# Editing a nanobody against a Caballeronia DUF1488 protein

The target is a DUF1488 domain-containing protein from Caballeronia.

Target sequence: MTFCQIMTSKPEINANISADSASVSFIALSRNNAIQCIITRKALEQCFWVPAGASDARLLKALLDGYERISARAHRKFLAHPASSIRLDVIDFAS

Starting nanobody, numbered sequentially like the target: QVQLVESGGGLAKPGGSLRLSCVATGTSIRFASLGWYRQAPGKDRELVAEIDSGGKTNYADSVKGRFTISRDDAKNAVYLQMSDLKSEDTAVYYCNILEVSRYRGLLRIEEYWGQGTRVTVSS

Predicted structure:
Amino acid sequence: MTFCQIMTSKPEINANISADSASVSFIALSRNNAIQCIITRKALEQCFWVPAGASDARLLKALLDGYERISARAHRKFLAHPASSIRLDVIDFAS
Amino acid sequence: QVQLVESGGGLAKPGGSLRLSCVATGTSIRFASLGWYRQAPGKDRELVAEIDSGGKTNYADSVKGRFTISRDDAKNAVYLQMSDLKSEDTAVYYCNILEVSRYRGLLRIEEYWGQGTRVTVSS
Repeated sequence: MTFCQIMTSKPEINANISADSASVSFIALSRNNAIQCIITRKALEQCFWVPAGASDARLLKALLDGYERISARAHRKFLAHPASSIRLDVIDFAS
Repeated sequence: QVQLVESGGGLAKPGGSLRLSCVATGTSIRFASLGWYRQAPGKDRELVAEIDSGGKTNYADSVKGRFTISRDDAKNAVYLQMSDLKSEDTAVYYCNILEVSRYRGLLRIEEYWGQGTRVTVSS
């Protein structure tokens, strides 16, 4: 048994939609790091299958569904360019 | 025990109209985002329309001007008025509730789906 098993059954994150609804702020947790992040609405719409103009609730769901991949990208970006806040946009998920 | 029950599907001719209804029990829709999705044979499920708790709507490009989503929080129901139906609208339509809340500062999201109601548009 592990005492962390319950924490993985329903993802819980601290995320907030910006006042203009153009971005979502959240904390990326990776290993022992907590990185303050912002991901744009455009990145969620173009790279995480959110319909254009979707509700704030749909943006939050997309962030939650993609949290592992989004957090991994944020962690890599932070390691390359440490900053107090990491911004993720469409370019960060283009390949 | 949350349940979503869709009704109003059926057979329609091109240019016809249908009104889909979805009634929720076991939770209140008052603060939720509500949506209609559809899935045609061999295709992925897609968002058709959604309406947030403030009444703001969003529509797929393929249905804009033809479909209207509405909500009745007192009846705990969401509706899809479908007009000018086309054969491309043939699909199973699913009601969706997306609840967003916070517990001790952490975001909690609960999502519920109905069983689906079939819409067939053929000449």

All structures and outcomes here are computed predictions, not measurements.

## CDR3 and the surroundings of target R58

E110D leaves predicted binding essentially unchanged. In the binder's CDR3, E110 lies against target K10 and forms a salt bridge with it, whereas the shorter aspartate makes no lasting contact. That bridge appears dispensable, and the parent sequence stays as it is.

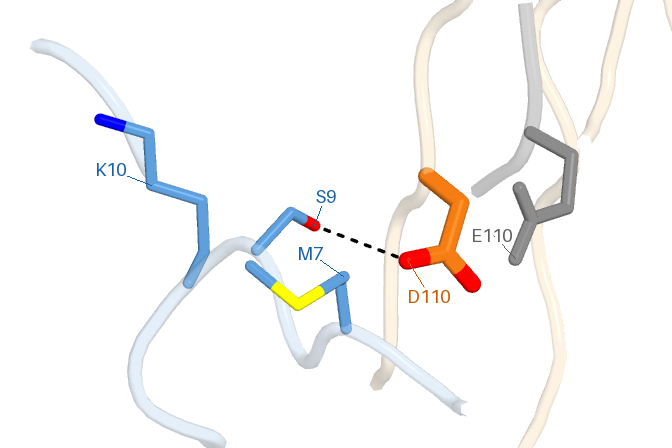
E110D near target M7, S9 and K10, with the old side chain gray, the new one orange and target residues blue. In every panel, a dashed line is a polar contact in that particular model; the text follows the consensus of the predictions, so the two can differ.

N96Y+R108E+E111R is strongly disfavored by the calculation. In the parent sequence, binder N96 hydrogen-bonds to target R58, R108 pairs with target E12, and E111 forms salt bridges with target R58 and K61. The mutant cannot be placed reliably. Both charge reversals could turn attraction into repulsion, and tyrosine could crowd the arginine, but their effects cannot be separated.

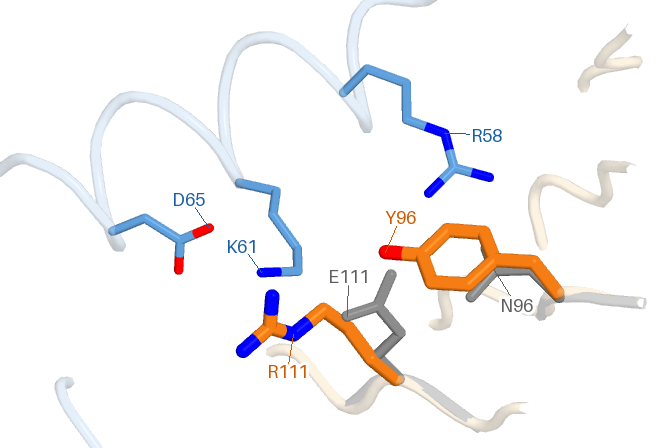
E111R and N96Y overlaid on the parent pose, with target R58, K61 and D65.

With G35W+R102T, predicted binding is greatly reduced and the binding mode is uncertain. Binder G35, in CDR1, has no persistent contact, while R102 in CDR3 hydrogen-bonds to target N16 and the backbone of target A15. Threonine may be too short to reach that strand, and tryptophan may not fit where glycine sat.

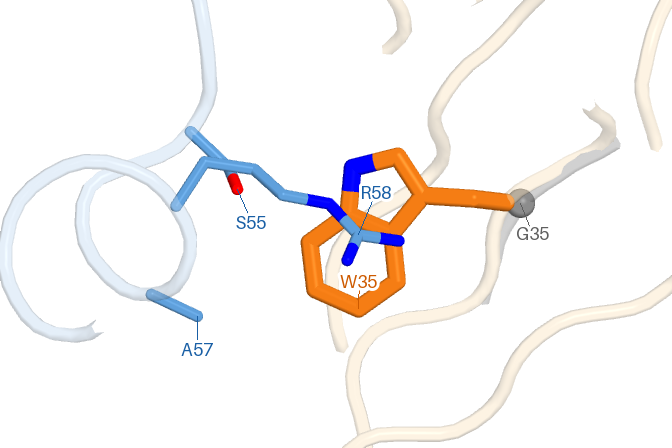
G35W overlaid on the parent pose, with target S55, A57 and R58.

G35P+N58R comes out behind in the prediction, again without a dependable pose. Binder N58, in CDR2, only brushes the target loop from P51 to A54. Arginine adds bulk there, while proline at binder position 35 removes a backbone hydrogen-bond donor and could disturb the nanobody's fold. The parent sequence takes none of these edits.

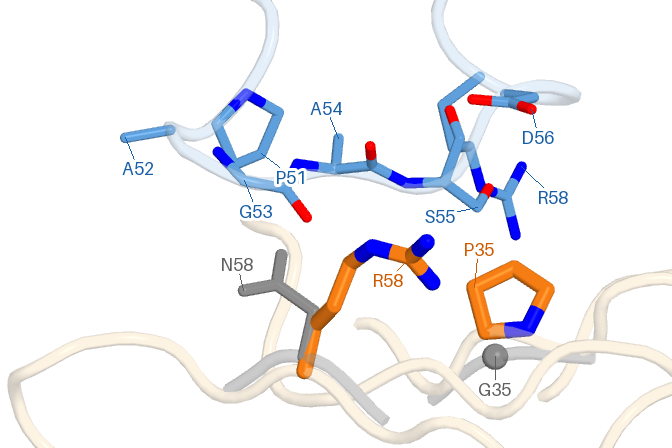
N58R and G35P overlaid on the parent pose, with target P51 through D56 and R58.

## CDR3 along the target's loop and helix

R102M+L107M+E110W is expected to reduce affinity and is set aside. Binder M107 preserves leucine's backbone hydrogen bond with target I13 and its packing against target I13 and L60. However, M102 gives up arginine's hydrogen bonds and merely grazes target A15, and W110 exchanges the bridge to target K10 for glancing contact with target M7 and T8. Binder L106 and I109 also lose contact with target N14 and L60, respectively. Since E110D shed the same bridge harmlessly, the other losses are likelier causes.

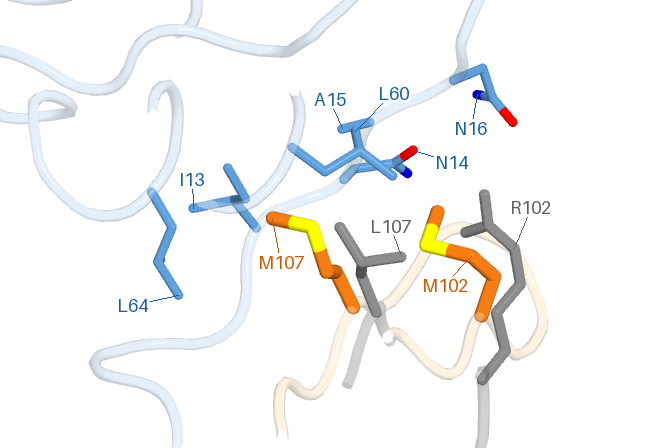
L107M and R102M with target I13 through N16, L60 and L64.

L106M makes no appreciable difference to predicted binding. Methionine covers target E12, I13 and N14 just as leucine does, suggesting that either flexible, nonpolar side chain suits this loop. Binder N58 gains a hydrogen bond to the backbone of target A52, to no evident benefit, and L106 is retained.

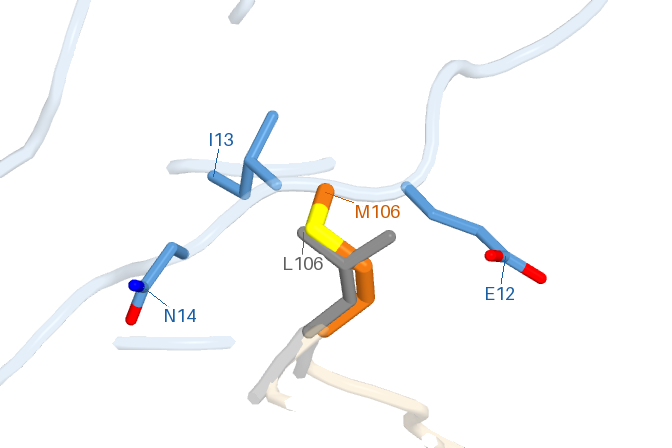
L106M beside target E12, I13 and N14.

L98V improves predicted binding and becomes the parent sequence. Valine rests against the same target helix residues as leucine: A57, R58 and K61. The differences lie nearby. Binder S33 now hydrogen-bonds to target R58 through both backbone and side chain, and binder E50 meets target A54, although binder E111 loses its bridge to that arginine. The smaller side chain plausibly lets the helix settle closer to CDR1.

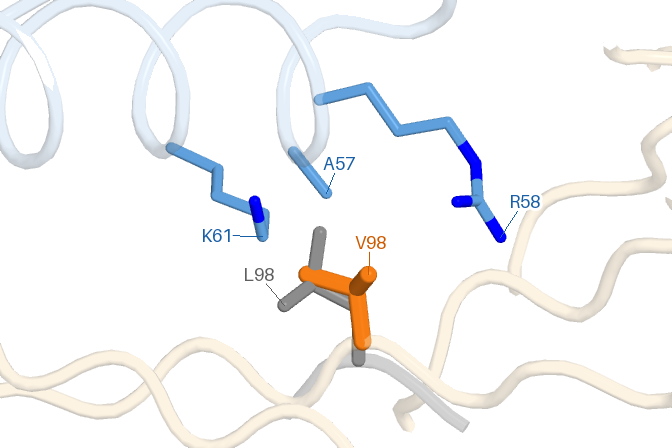
L98V against target A57, R58 and K61.

R102W+I109V is favored by the calculation, and both edits are carried forward. Binder W102 keeps arginine's hydrogen bond to the backbone of target A15 and adds packing against target L60. Binder V109 still touches target K61 and L64 but, unlike isoleucine, misses L60. Tryptophan offers both a hydrogen-bond donor and a broad nonpolar face, which may suit this junction of strand and helix, though neither edit is tested alone.

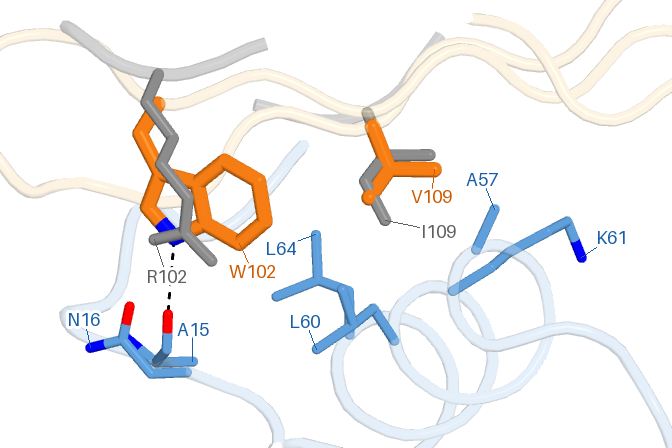
I109V and R102W with target A15, N16, A57, L60, K61 and L64.

## The CDR loops around target residues 51 to 64

G35R+D52I falls far behind in the prediction and yields no trustworthy complex. In the parent sequence, binder G35 lies just within reach of target R58, and binder D52 skims target S55. An arginine at position 35 would bring bulk and like charge toward the target's arginine, while isoleucine removes a nearby negative charge. Either could be costly.

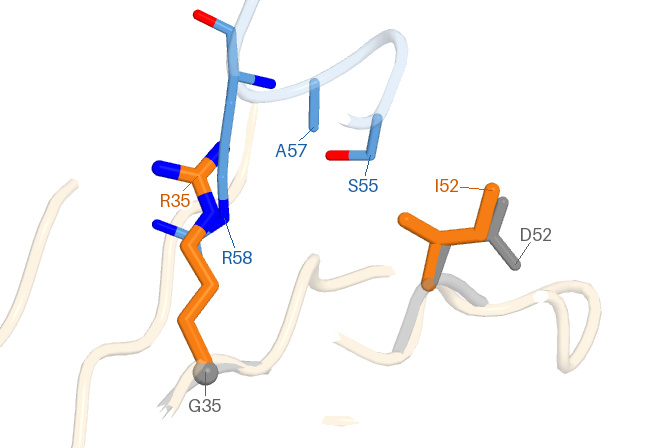
D52I and G35R overlaid on the parent pose, with target S55, A57 and R58.

Predicted binding drops sharply with E50K+L106V. Binder E50, in CDR2, normally touches target A54, hydrogen-bonds to the side chain and backbone of target S55, and forms a salt bridge with target R58. Lysine cannot play that acidic role. The mutant docks differently, with binder K50 beside target A19 and D56 and binder V106 detached from the target loop. Charge reversal is the likelier cause, but valine may contribute.

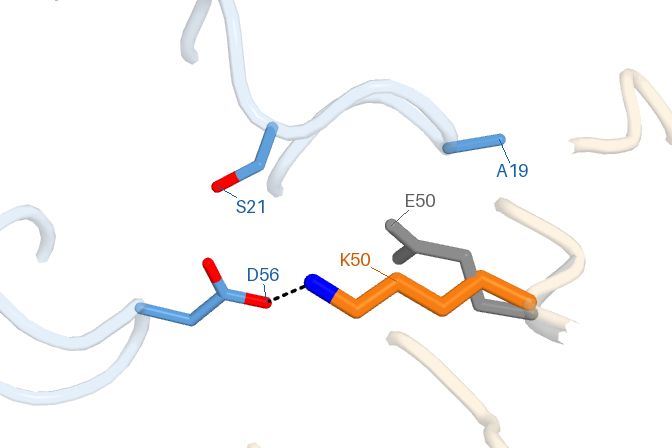
E50K with the old binder overlaid on the new pose, showing target A19, S21 and D56.

V100P+L107N is expected to reduce affinity substantially. Binder P100 touches target A57 as valine does. Binder N107 keeps the backbone bond with target I13, still meets target L60, and adds a hydrogen bond to the backbone of target A15, but loses leucine's packing against A15 and L64. Binder W102 also loses both its contacts, although V109 reaches target L60. A polar amide seems a poor substitute for leucine in this nonpolar patch.

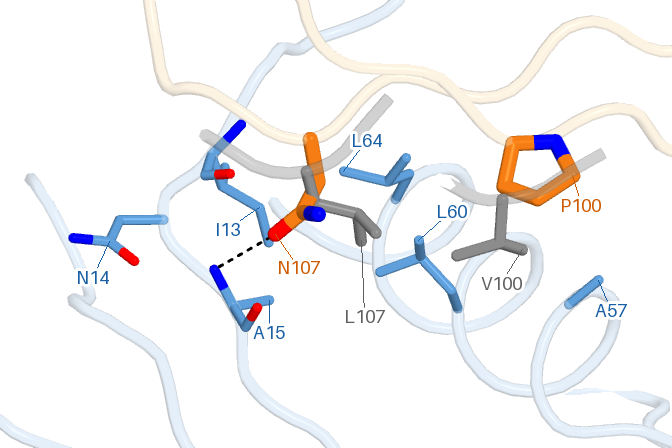
L107N and V100P with target I13, N14, A15, A57, L60 and L64.

The calculation strongly disfavors L34N+N58I+N96T. Binder I58 replaces a hydrogen bond to the backbone of target A52 with packing against target G53 and A54. Binder T96 maintains the bond to target R58, but N34 loses leucine's faint contact with it, and S33 loses its bonds to it too, even as E111 regains its bridge. Position 34 usually points into a nanobody's core, so asparagine may unsettle CDR1.

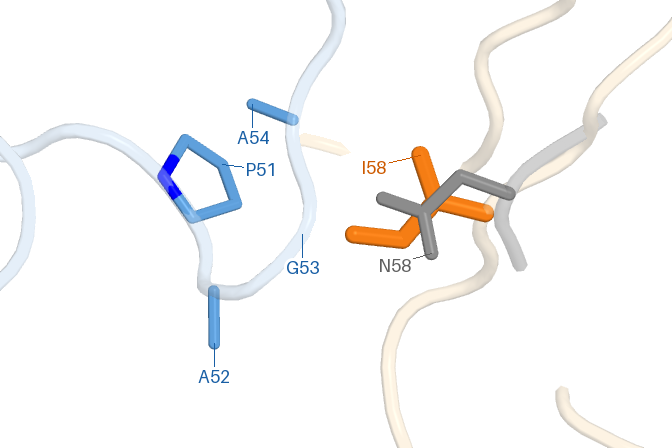
N58I beside target P51, A52, G53 and A54.

N58L+V98Q+G105T comes out far behind in the prediction, with no reliable arrangement of the two proteins. Leucine cannot supply binder N58's side-chain hydrogen bonding, and glutamine puts a longer, polar group where V98 meets the target helix. Threonine may also restrict the CDR3 backbone at G105, which lightly touches target I13 and N14. These explanations remain untested individually.

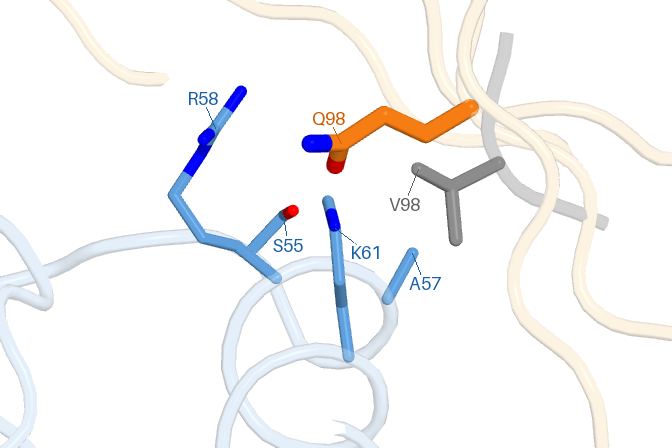
V98Q overlaid on the parent pose, with target S55, A57, R58 and K61.

For S33A+D52S+V98H, predicted binding is also much reduced and the pose is unresolved. Alanine removes the hydroxyl of binder S33, a residue bonded to target S55 and R58. Serine removes the charge of binder D52, and histidine may crowd the helix that V98 fits against. The parent sequence therefore still carries only L98V+R102W+I109V.

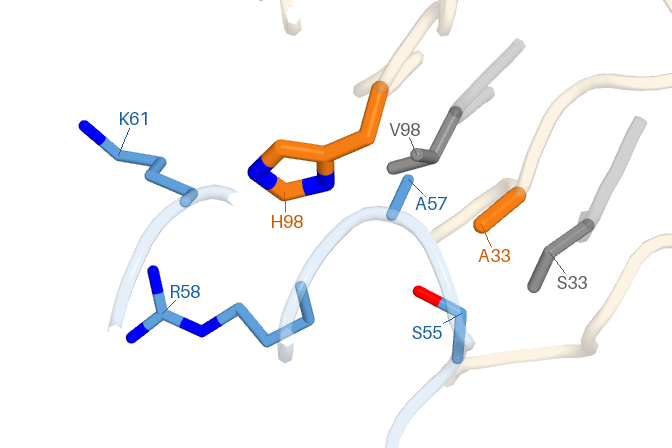
V98H and S33A overlaid on the parent pose, with target S55, A57, R58 and K61.

## The helix face and its flanking loops

S53K+V100P+E110D is expected to enhance affinity, and all three edits join the parent sequence. Binder positions 53 and 110 make no sustained contact before or after. Binder P100 extends valine's contact with target A57 to L60, which binder V109 now also reaches. Proline may brace CDR3 against the helix, although the credit cannot be assigned to it alone. Its presence here suggests that L107N was the main liability in V100P+L107N.

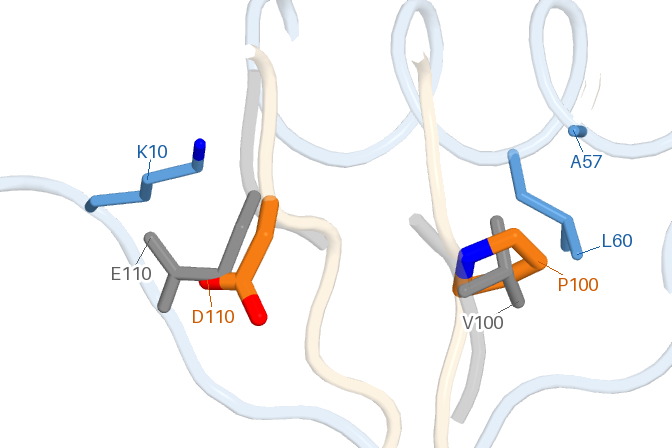
V100P and E110D with target K10, A57 and L60.

D52Y+N96T+R108K is heavily disfavored by the calculation, despite new contacts. Where aspartate hardly touched, binder Y52 lies against target A54 and S55 and hydrogen-bonds to the backbone of target G53 through S55. Binder T96 still bonds to target R58, with which binder Y37 and E111 gain contacts. However, binder K108 loses arginine's salt bridge with target E12, S33 loses its bond to target R58, and V98 leaves target K61. These losses may outweigh the gains.

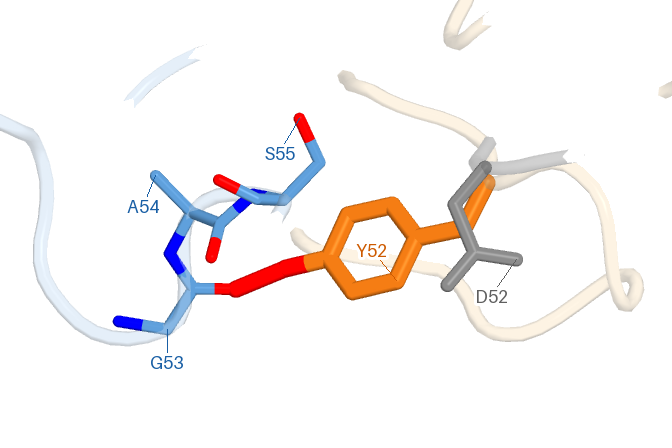
D52Y with target G53, A54 and S55.

G35R+L106F+R108N greatly reduces predicted binding, and no convincing pose emerges. Arginine again replaces the binder glycine near target R58. Phenylalanine puts a rigid ring where binder L106 meets target E12 and I13, and asparagine cannot reproduce binder R108's salt bridge with E12. Any of these could contribute, and the parent sequence is kept.

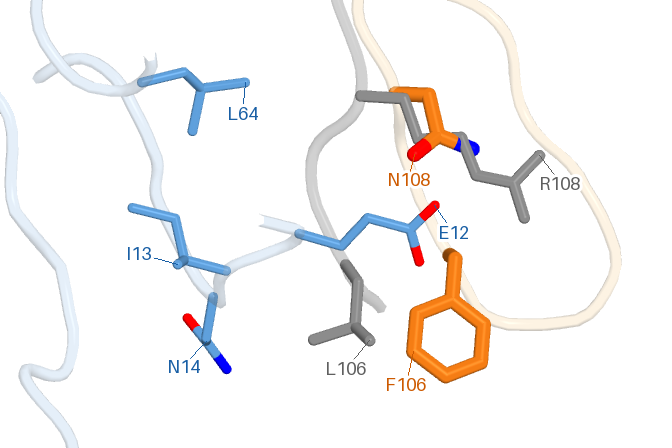
L106F and R108N overlaid on the parent pose, with target E12, I13, N14 and L64.

S33L comes out behind in the prediction and is not adopted. Leucine trades serine's hydrogen bonds to target S55 and R58 for packing against target A57 and R58, and the pose shifts. Binder K56 gains a bond to the backbone of target G53, but binder E50 loses its bonds to target S55, and framework L47 leaves target P51. This single edit suggests that a small, polar residue fits best here.

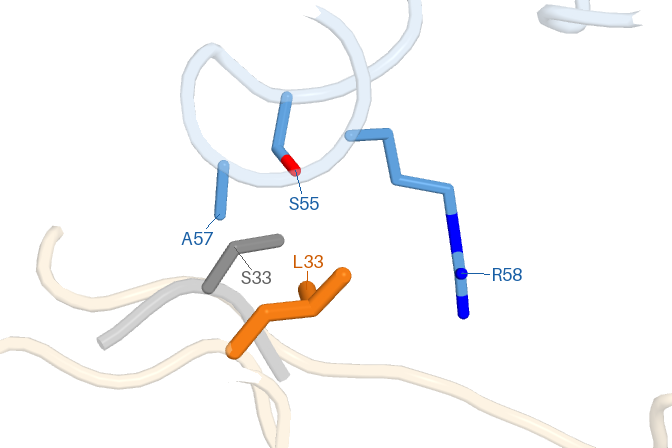
S33L with target S55, A57 and R58.

## What the target wants from a binder

The best design carries S53K+L98V+V100P+R102W+I109V+E110D. It comes out far ahead of the starting nanobody in the prediction, with a confidently modelled interface.

Final sequence: QVQLVESGGGLAKPGGSLRLSCVATGTSIRFASLGWYRQAPGKDRELVAEIDKGGKTNYADSVKGRFTISRDDAKNAVYLQMSDLKSEDTAVYYCNIVEPSWYRGLLRVDEYWGQGTRVTVSS

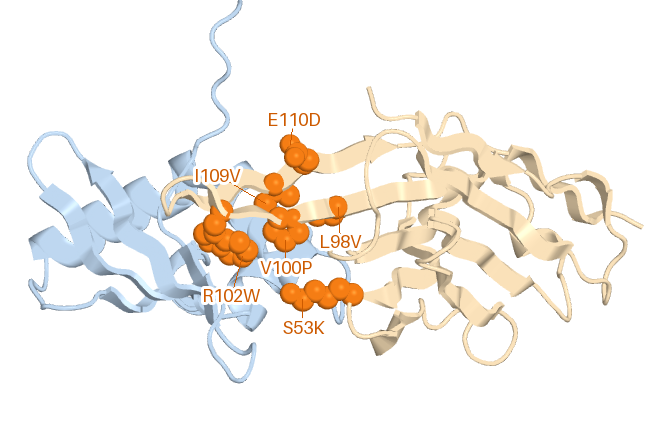
The whole final complex, with the target pale blue, the binder pale orange and side chains that differ from the start as orange spheres.

The predictions favor a compact polar network around target S55 and R58. Binder S33 and acidic E50 engage both, while Y37 and N96 hydrogen-bond to the arginine. Nearby, binder L47 meets target P51, and binder N58 bonds to the loop's backbone.

Along target A57, L60, K61 and L64, they favor nonpolar CDR3 residues: compact V98, P100 and V109, leucine at 107, and W102, which also bonds to target A15. Binder L107 pairs with the backbone of target I13, and position 106 accepts leucine or methionine. Binder R108 and E111 complement target E12 and K61, whereas a salt bridge to target K10 appears optional.

The predictions argue against leucine at binder position 33 and, less certainly because those edits came in combinations, against replacing G35, reversing the charges at 50, 108 or 111, and placing polar side chains at 98 or 107. They favor preserving the hydrogen bonds around target R58 while fitting nonpolar side chains closely against its helix.